# Mutating a minibinder against a Bacteroidota alpha/beta fold hydrolase

The target is an alpha/beta fold hydrolase from Bacteroidota, possibly a single domain of it.

Target sequence: MKEYLFQLPDPFPLENGEVLAGAHVAYRTWGQLNAARDNVVWVCHALTANADVLDWWPGLFGEGYFFDPADWFIVCANILGSCYGSTCPLDVDPATGLGRFQDFPLLTIRDLVAAHDALRQELGLRYVHTLIGGSLGGQQALEWAVSQPKAFGHLVVIATSACCPPREPPMSVCT

Starting binder: FEDLFDRFEKLGSLVIDLDDDDDLAALTLLYDAPDDDDDDGINIIVIRFDDDNNAHVTMYRRRPR

The predicted pose of the binder on its target:
């Protein structure tokens, strides 16, 4: 596993006409891109989840499972605005030296997509075999895939209103 | 790929024409439809994008445990 911060274009333009200065997206990768460049799995991190993607869905990711890092290049990127590594309302604004809080702009689903699409372009990933997202990450993933359907092979969306700590299976805790 | 979902209950499937605004609206309504308080709802939506700009949608229910 490798952990990174991707600095977004600065200032980062938002759909409402505002900008987000000094913004970044936290992400992690596993595995290696193959020669055909067709083995990418992109996971949009759920807003409330703080677990590693390999722990989030037992039996889907990991050595010996379908999305084995030996065969797949796995990217897990935190949603912009979430406080799990990407720029969020709790961050110190580098322009003012103060917490962003009420100065943090309203983000649309398209703004979230634009941040992850900028990362995908930076990584040179023209094709994503499988895009996975849950909760807010699922809404982001859906918007992303339908806006650029030729860039994605499959989309898996976990469409539930229940949000639970990532250390427990979301379905068993939330129901 | 589709065998990953064998352990889930298949609720149904449909094909969405991504060039049709009514079909796109139906897709977003499927995701954004409000759950009633006691409805477990659709837990997993799987979409395959083909070369003819169609989205092949399959819906599954994931049970607890």
């Amino acid at each position: 596993m490798k952990e990174y911060l991707f600095q977004l274009p600065d200032p980062f333009p938002l759909e409402n006409g505002e900008v987000l200065a000094g913004a970044h997206v936290a992400y992690r990768t596993w595995g290696q891109l193959n020669a055909a460049r067709d083995n990418v799995v992109w996971v949009c991190h759920a807003l409330t989840a703080n677990a590693d993607v390999l722990d989030w869905w037992p039996g889907l990711f990991g050595e010996g499972y379908f999305f084995d890092p030996a065969d797949w290049f796995i990217v897990c990127a935190n949603i912009l605005g979430s406080c799990y590594g990407s720029t969020c309302p709790l961050d110190v604004d580098p322009a003012t030296g103060l917490g962003r809080f009420q100065d943090f702009p309203l983000l649309t689903i398209r703004d979230l997509v634009a941040a992850h699409d900028a990362l995908r372009q930076e990584l040179g990933l023209r094709y994503v075999h499988t895009l996975i997202g849950g909760s807010l990450g699922g809404q982001q993933a859906l918007e992303w895939a339908v806006s650029q359907p030729k860039a994605f092979g499959h989309l898996v969306v976990i469409a539930t209103s229940a949000c639970c700590p990532p250390r427990e299976p979301p379905m068993s805790v939330c129901t | 790929f589709e065998d990953l979902f064998d352990r889930f209950e298949k609720l149904g499937s449909l094909v969405i024409d991504l060039d049709d605004d009514d079909d796109l609206a139906a897709l977003t309504l499927l995701y954004d439809a409000p759950d009633d308080d006691d409805d477990d709802g659709i837990n997993i939506i799987v979409i395959r994008f083909d070369d003819d700009n169609n989205a092949h949608v399959t819906m599954y229910r994931r049970r607890p445990r």

All structures and changes in binding described here are computed, not measured.

## 1. Ile44→Tyr/Val46→Ala/Arg48→Pro

In the binder's second strand, Ile44 rests on target Trp57, Val46 grazes target Leu155 and Arg48 lies against target His154. What happens when all three change?

Prediction: Binding is severely impaired, with no reliable placement of the binder. Proline lacks a backbone NH and may disrupt the strand. The starting design remains the parent, which is replaced only when a variant beats it.

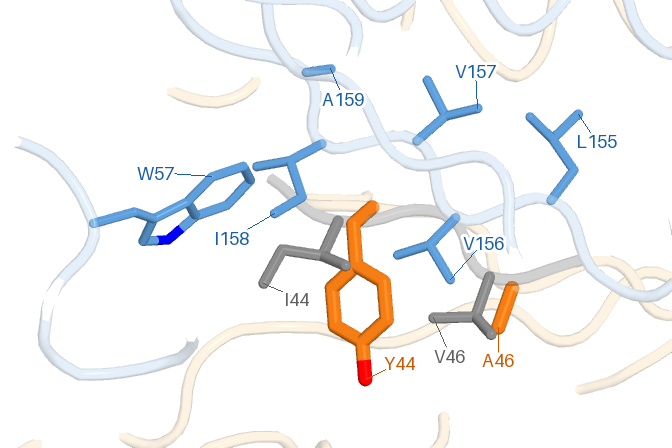
Ile44→Tyr/Val46→Ala near target Trp57 and Leu155, with old side chains gray, new ones orange and target residues blue. These views use one predicted model apiece and draw its polar contacts as dashes; the text follows the consensus of the predictions, so the two can differ.

## 2. Ile45→Leu/Phe49→Leu/Arg65→Asn

Binder Ile45 pairs its backbone with target Val157, Phe49 nestles among target Ala145, Pro149, Phe152 and Leu155, and Arg65 has no lasting contact. How does this trio fare?

Prediction: Computed affinity is lower. Backbone bonds survive, but Leu49 loses target Ala145 and Leu155, suggesting that it underfills the site. Binder Phe8 also leaves target Trp57.

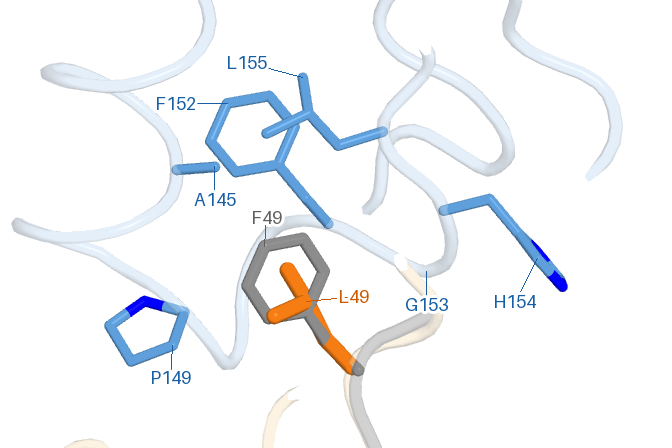
Phe49→Leu beside target Ala145, Pro149, Phe152 and Leu155.

## 3. Leu27→Phe/Ile45→Leu/Phe49→Leu

Leu27, in the binder's helix, leans on target Leu142. What if a ring goes there alongside the same two strand mutations?

Prediction: The combination is computed to be highly unfavorable, and no dependable complex emerges. Added bulk at 27 may compound poorer packing at 49.

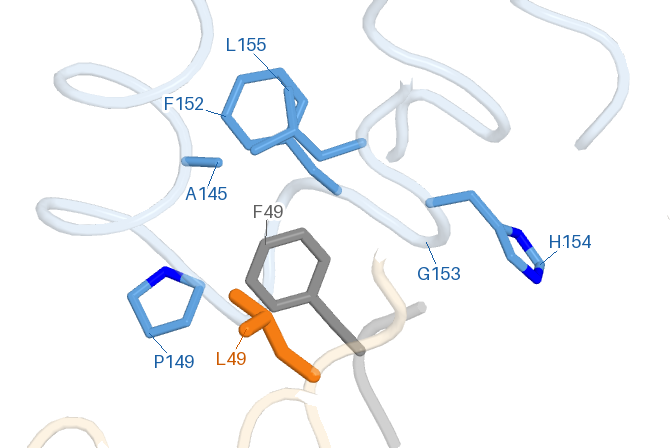
Phe49→Leu among target Ala145, Pro149 and Phe152.

## 4. Ile16→Leu/Ile45→Leu

Ile16, in the binder's first strand, has no persistent target contact, while Ile45 bonds to target Val157. Does moving their side-chain branch points matter?

Prediction: The pair is deleterious. Leu45 keeps its backbone bond and binder Val46 gains target Val156, but binder Phe8 and Phe49 lose target Trp57 and Phe152, respectively. Those indirect losses may explain the decline.

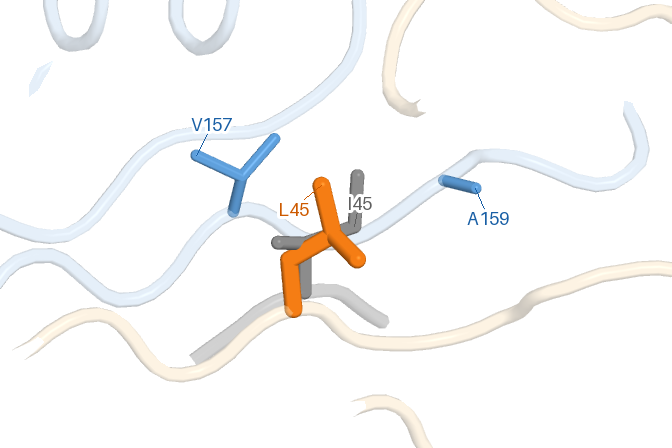
Ile45→Leu beside target Val157 and Ala159.

## 5. Ile44→Val/Ile45→Val/Phe49→Ile

These binder strand residues meet target Trp57, Val157 and the patch around Pro149, respectively. How do smaller, beta-branched side chains perform?

Prediction: Modelled affinity is far lower, with no credible binding geometry. Beta branching generally suits strands, but trimming all three may remove too much nonpolar surface.

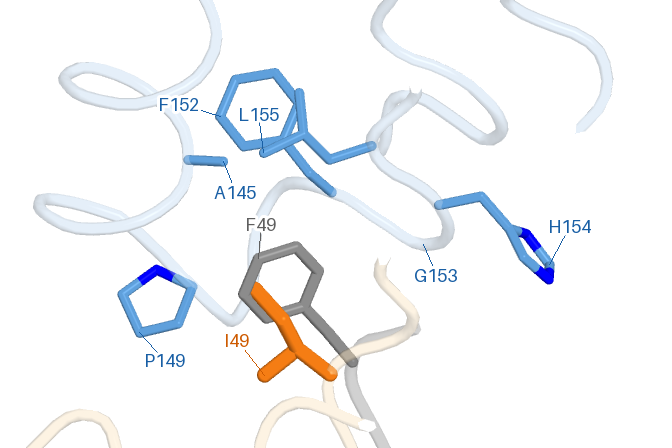
Phe49→Ile near target Pro149, Phe152 and Leu155.

## 6. Ile42→Leu/Asn43→Lys/Ile44→Met

Binder Ile42 brushes target Ala159, Asn43 pairs with that residue's backbone, and Ile44 touches target Trp57. What comes of changing the start of the strand?

Prediction: The complex is strongly destabilized and its arrangement uncertain. Flexible replacements might loosen the strand, though no single cause stands out.

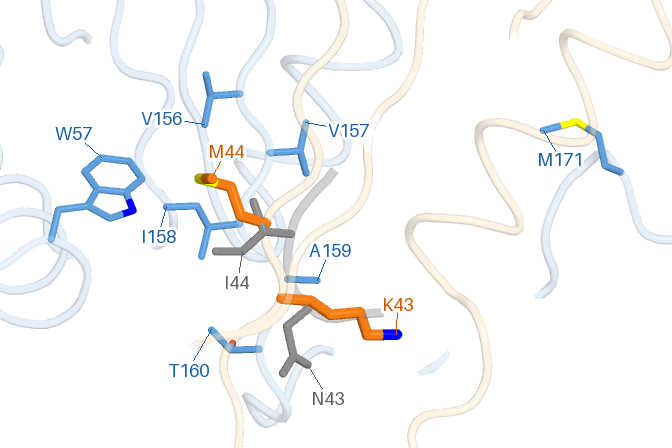
Asn43→Lys/Ile44→Met near target Trp57, Ile158 and Ala159.

## 7. Phe1→Val/Val46→Glu

Binder Phe1 sits against target Phe66, Thr130 and His154, while Val46 only skims target Leu155. What do a smaller terminal residue and a charged strand residue bring?

Prediction: They are predicted to impair binding badly, leaving no trustworthy model. Losing the ring or placing an acid near nonpolar surface could each be costly.

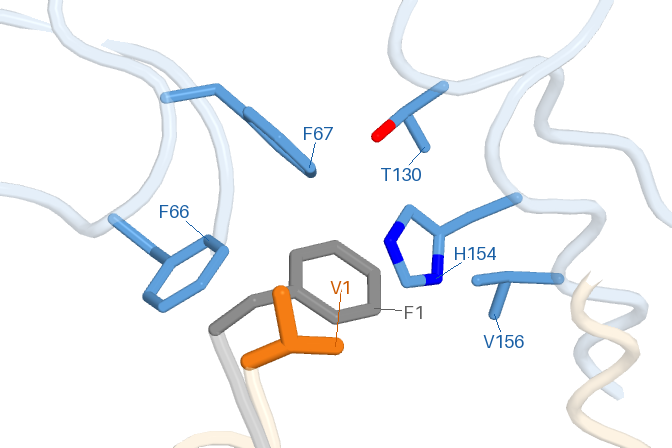
Phe1→Val near target Phe66, Thr130 and His154.

## 8. Asp35→His/Ile47→Leu/Phe49→Ile

Binder Asp35 lightly touches target Ser161, Ile47 both bonds to and rests on target Leu155, and Phe49 covers the neighboring patch. How does this set compare?

Prediction: It is computed to be very unfavorable, and the binder finds no convincing position. Removing the Phe49 ring is again a suspect.

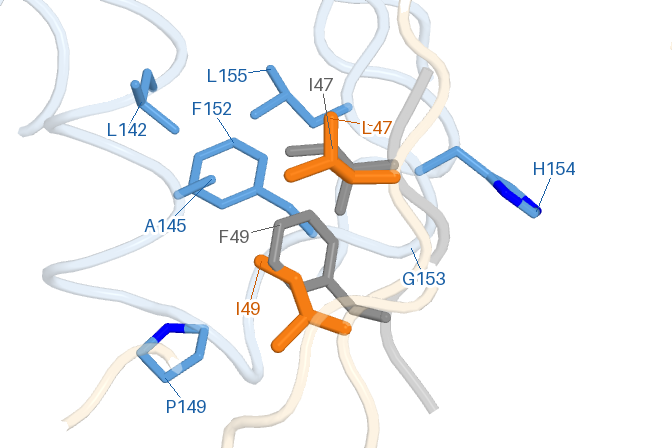
Phe49→Ile/Ile47→Leu around target Leu142, Pro149 and Leu155.

## 9. Leu4→Thr/Asn43→Arg

Binder Leu4 contacts target Leu60 and Phe66, and Asn43 bonds to target Ala159. What is the effect of a short polar residue and a long basic one?

Prediction: Expected affinity is lower. Arg43 adds packing on target Ala159, and binder Phe1 gains target Phe67 and Val156. However, Thr4 loses target Leu60 and binder Phe8 loses target Trp57. The contacts alone do not explain the balance.

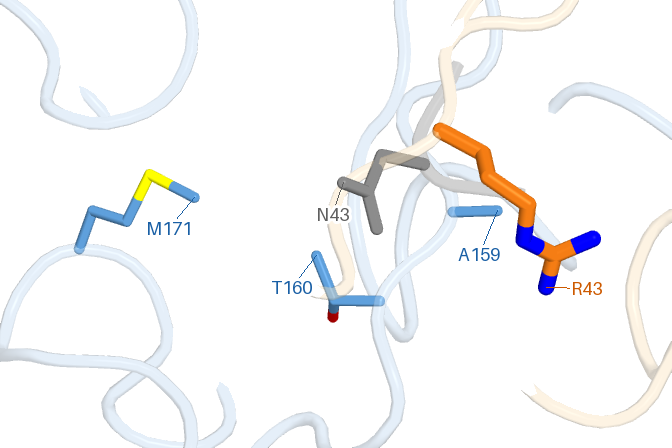
Asn43→Arg near target Ala159, Thr160 and Met171.

## 10. Leu4→Arg/Ile45→Leu/Ile47→Val

Binder Leu4 touches target Leu60 and Phe66, while Ile45 and Ile47 pair with target Val157 and Leu155. What follows from changing both regions?

Prediction: Binding improves, and this variant becomes the parent. Arg4 retains target Phe66 but not Leu60, the strand pairing holds, and binder Phe1 gains target Phe67, His129 and Val156. A better-seated N-terminus may help, though variant 9 shared some of those gains. Leu45 also appeared in weaker variants, so no mutation earns sole credit.

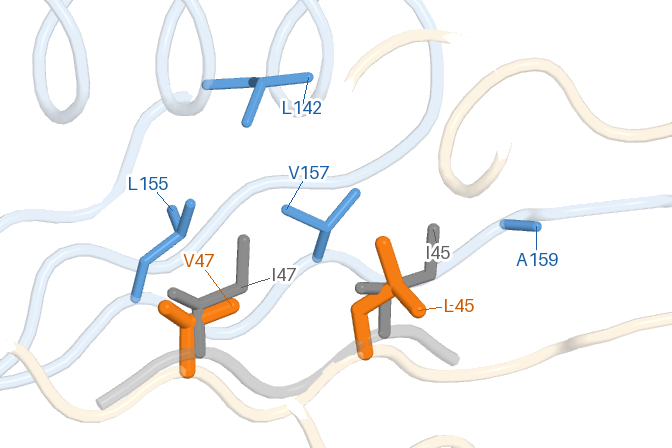
Ile47→Val/Ile45→Leu along target Leu155 and Val157.

## 11. Phe5→Ile/Asn43→Met/Val47→Tyr

In this parent, binder Phe5 meets target Phe66, while Asn43 and Val47 pair with target Ala159 and Leu155. What if one ring is removed and another added?

Prediction: The change is highly deleterious, giving no reliable complex. Tyrosine may crowd a spot that accommodates valine or isoleucine.

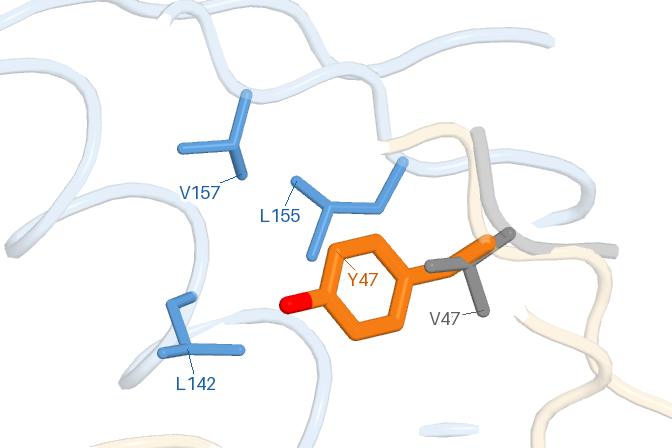
Val47→Tyr near target Leu142, Leu155 and Val157.

## 12. Phe8→Arg/Leu27→Phe

Binder Phe8 now lacks a stable target contact, and Leu27 rests on target Leu142. How do a charge and a ring fare here?

Prediction: Computed affinity is lower. Phe27 keeps target Leu142 and adds Val146, while Arg8 finds no partner. The contacts do not account for the loss, although either mutation might disturb the binder's own packing.

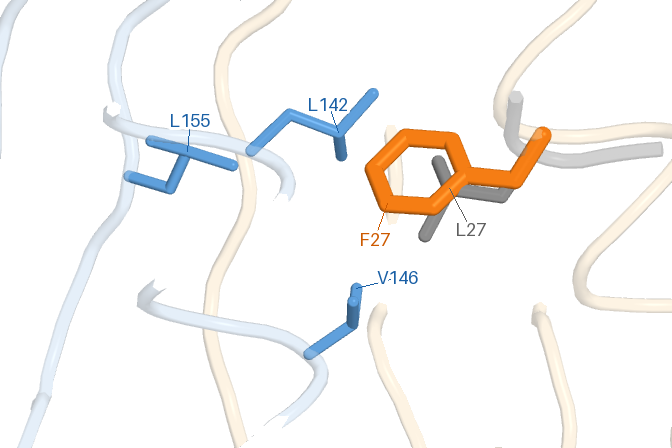
Leu27→Phe beside target Leu142, Val146 and Leu155.

## 13. Tyr31→Arg/Leu45→Phe/Val47→Asn

The binder's helical Tyr31 lies against target Gly138, Gln139, Leu142 and Val157, and hydrogen-bonds to the backbone of target Ser135 and Gln139. Leu45 and Val47 pair with the target strand. What happens when all three are replaced?

Prediction: The complex is greatly destabilized, with no dependable orientation. A charge at 31, bulk at 45 or polarity at 47 could each upset this largely nonpolar surface.

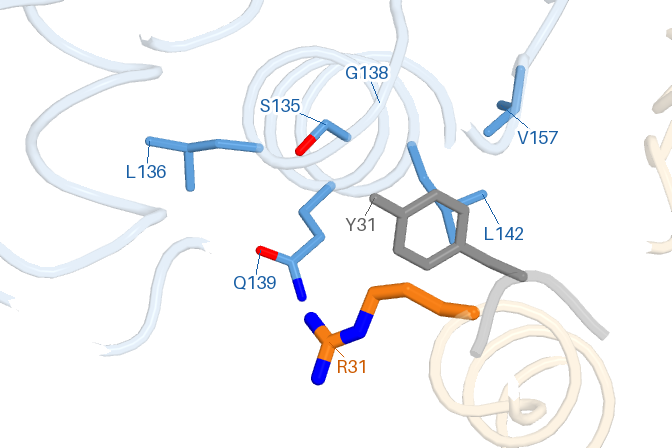
Tyr31→Arg, laid onto the parent's pose, near target Ser135, Gln139 and Leu142.

## 14. Leu27→Trp/Thr28→Asp

Binder Leu27 presses on target Leu142, which Thr28 just reaches. How does the helix take a larger ring and an acid?

Prediction: Modelled affinity is much lower, and the binder's position is unresolved. Tryptophan may be too bulky, and aspartate is a poor neighbor for leucine.

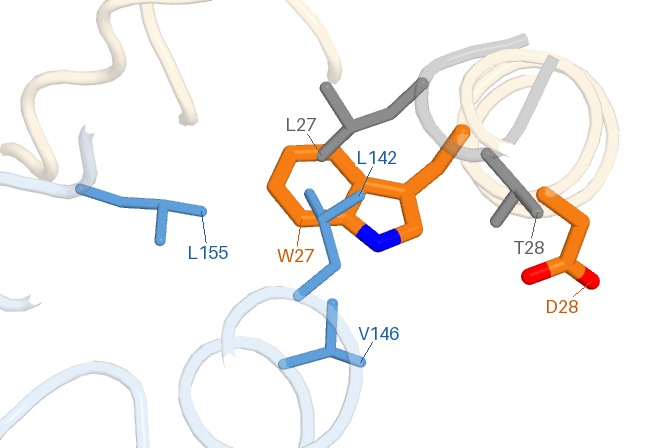
Leu27→Trp/Thr28→Asp near target Leu142 and Val146.

## 15. Phe1→Trp/Asp36→Glu/Phe49→Ile

Binder Phe1 contacts target Phe66, Phe67, His129, His154 and Val156. Asp36 has no regular partner, and Phe49 occupies the patch by target Pro149. What does this combination do?

Prediction: It severely impairs binding, and no convincing complex forms. Ile49 fared poorly in other combinations, so Trp1 cannot be judged separately.

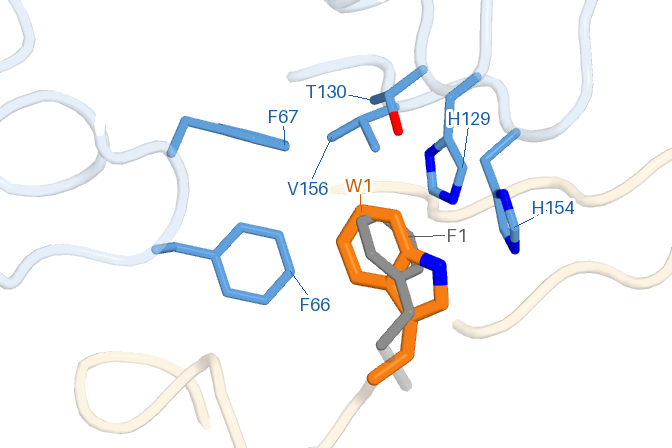
Phe1→Trp among target Phe66, Phe67, His129 and His154.

## 16. Asp3→Glu/Tyr31→His

Binder Asp3 makes no lasting contact, whereas Tyr31 lies by target Gln139 and Leu142 and bonds to the target backbone. What comes of a longer acid and a smaller ring?

Prediction: The pair is computed to be favorable and is carried forward. His31 keeps tyrosine's packing and its bond to target Gln139, but loses the bond to target Ser135. Glu3 remains unengaged. A smaller polar residue may fit better at 31.

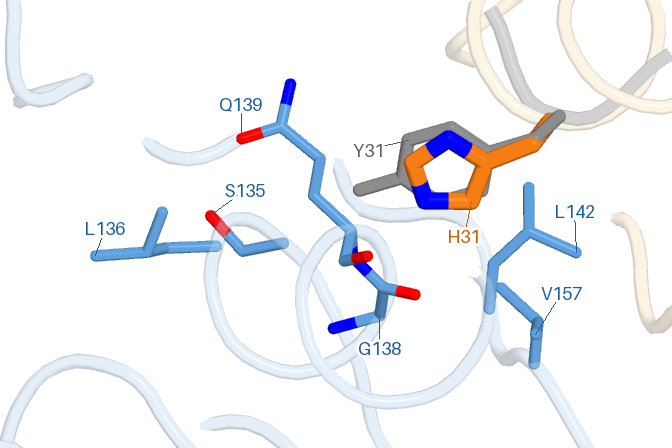
Tyr31→His near target Ser135, Gly138, Gln139 and Leu142.

## 17. Phe8→Tyr/His31→Gln/Pro34→Ala

Binder Phe8 and Pro34 have no consistent target contacts, while His31 both touches and bonds to target Gln139. How do these three mutations fare?

Prediction: Expected affinity is higher, making this the new parent. Gln31 preserves the packing without that hydrogen bond, Ala34 grazes target Val157 and Ala159, and Tyr8 stays unengaged. Replacing proline may steady the helix, though its contribution is not isolated.

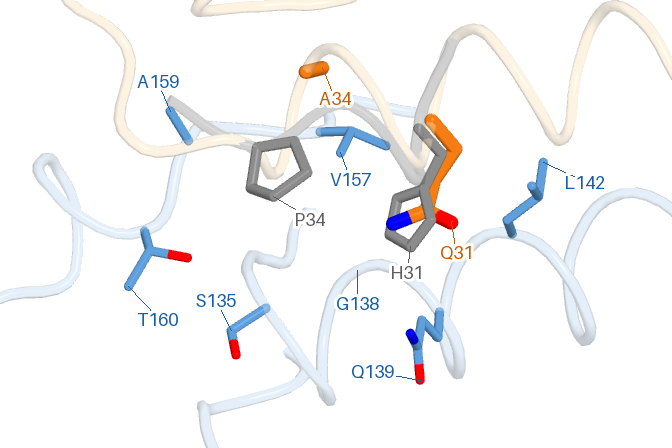
His31→Gln/Pro34→Ala near target Gln139, Val157 and Ala159.

## 18. Arg4→Ala/Leu27→Phe/Phe49→Leu

Binder Arg4 now rests on target Phe66 and bonds to its backbone. Leu27 meets target Leu142, and Phe49 sits by target Pro149. What if all three change size?

Prediction: The result is strongly deleterious, and the binder shifts. Ala4 loses the hydrogen bond, Phe27 stays on target Leu142, and Leu49 touches only target Ala145 and Val146, giving up its backbone bond to target Gly153. New contacts, including binder Asp35 with target Ser135, apparently cannot offset the loosened strand end.

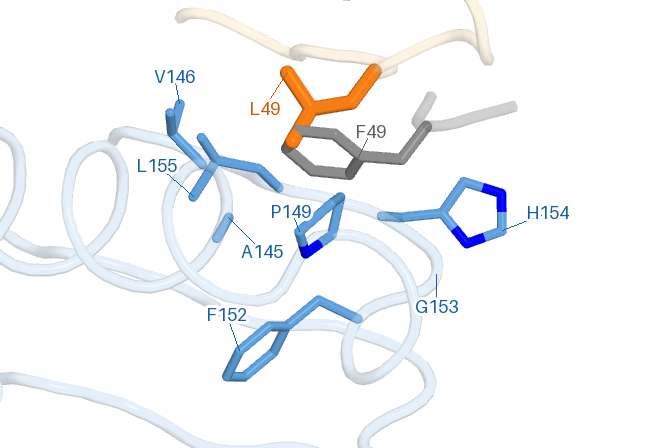
Phe49→Leu near target Ala145, Val146, Pro149 and Gly153.

## What the predictions favor

Variant 17 is the best overall, with a confidently modelled interface and far higher predicted affinity than the start. It carries Asp3→Glu/Leu4→Arg/Phe8→Tyr/Tyr31→Gln/Pro34→Ala/Ile45→Leu/Ile47→Val.

Final binder: FEERFDRYEKLGSLVIDLDDDDDLAALTLLQDAADDDDDDGINILVVRFDDDNNAHVTMYRRRPR

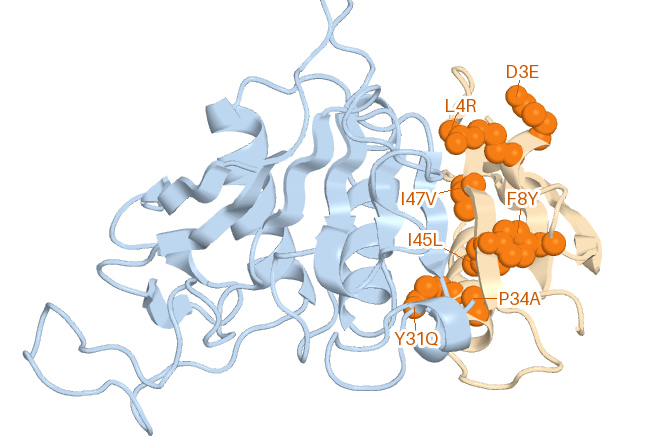
The final complex, with the target pale blue, the binder pale orange and side chains that differ from the start as orange spheres.

Every variant combines mutations, so individual preferences are inferences. The predictions favor a binder strand whose residues 43, 45, 47 and 49 pair with the backbone of target Ala159, Val157, Leu155 and Gly153. Medium or small aliphatic side chains suit 45 and 47, and phenylalanine suits 49, against target Ala145, Pro149 and Phe152.

At the binder's N-terminus, they favor Phe1 and Phe5 against target Phe66 and Val156, with Arg4 reaching the backbone of target Phe66. In the helix, they favor Leu27 on target Leu142, a moderately sized, uncharged polar residue at 31, and possibly alanine over proline at 34. Binder Glu2, Asp35 and Asp37 add hydrogen bonds to target His154, Ser135 and Ser161, respectively.

The changes to avoid are those found only in variants with weaker predicted binding: leucine or isoleucine at 49, aromatic rings at 27, tyrosine or asparagine at 47, proline in the pairing strand, and the replacements tried at 1, 43 and 44.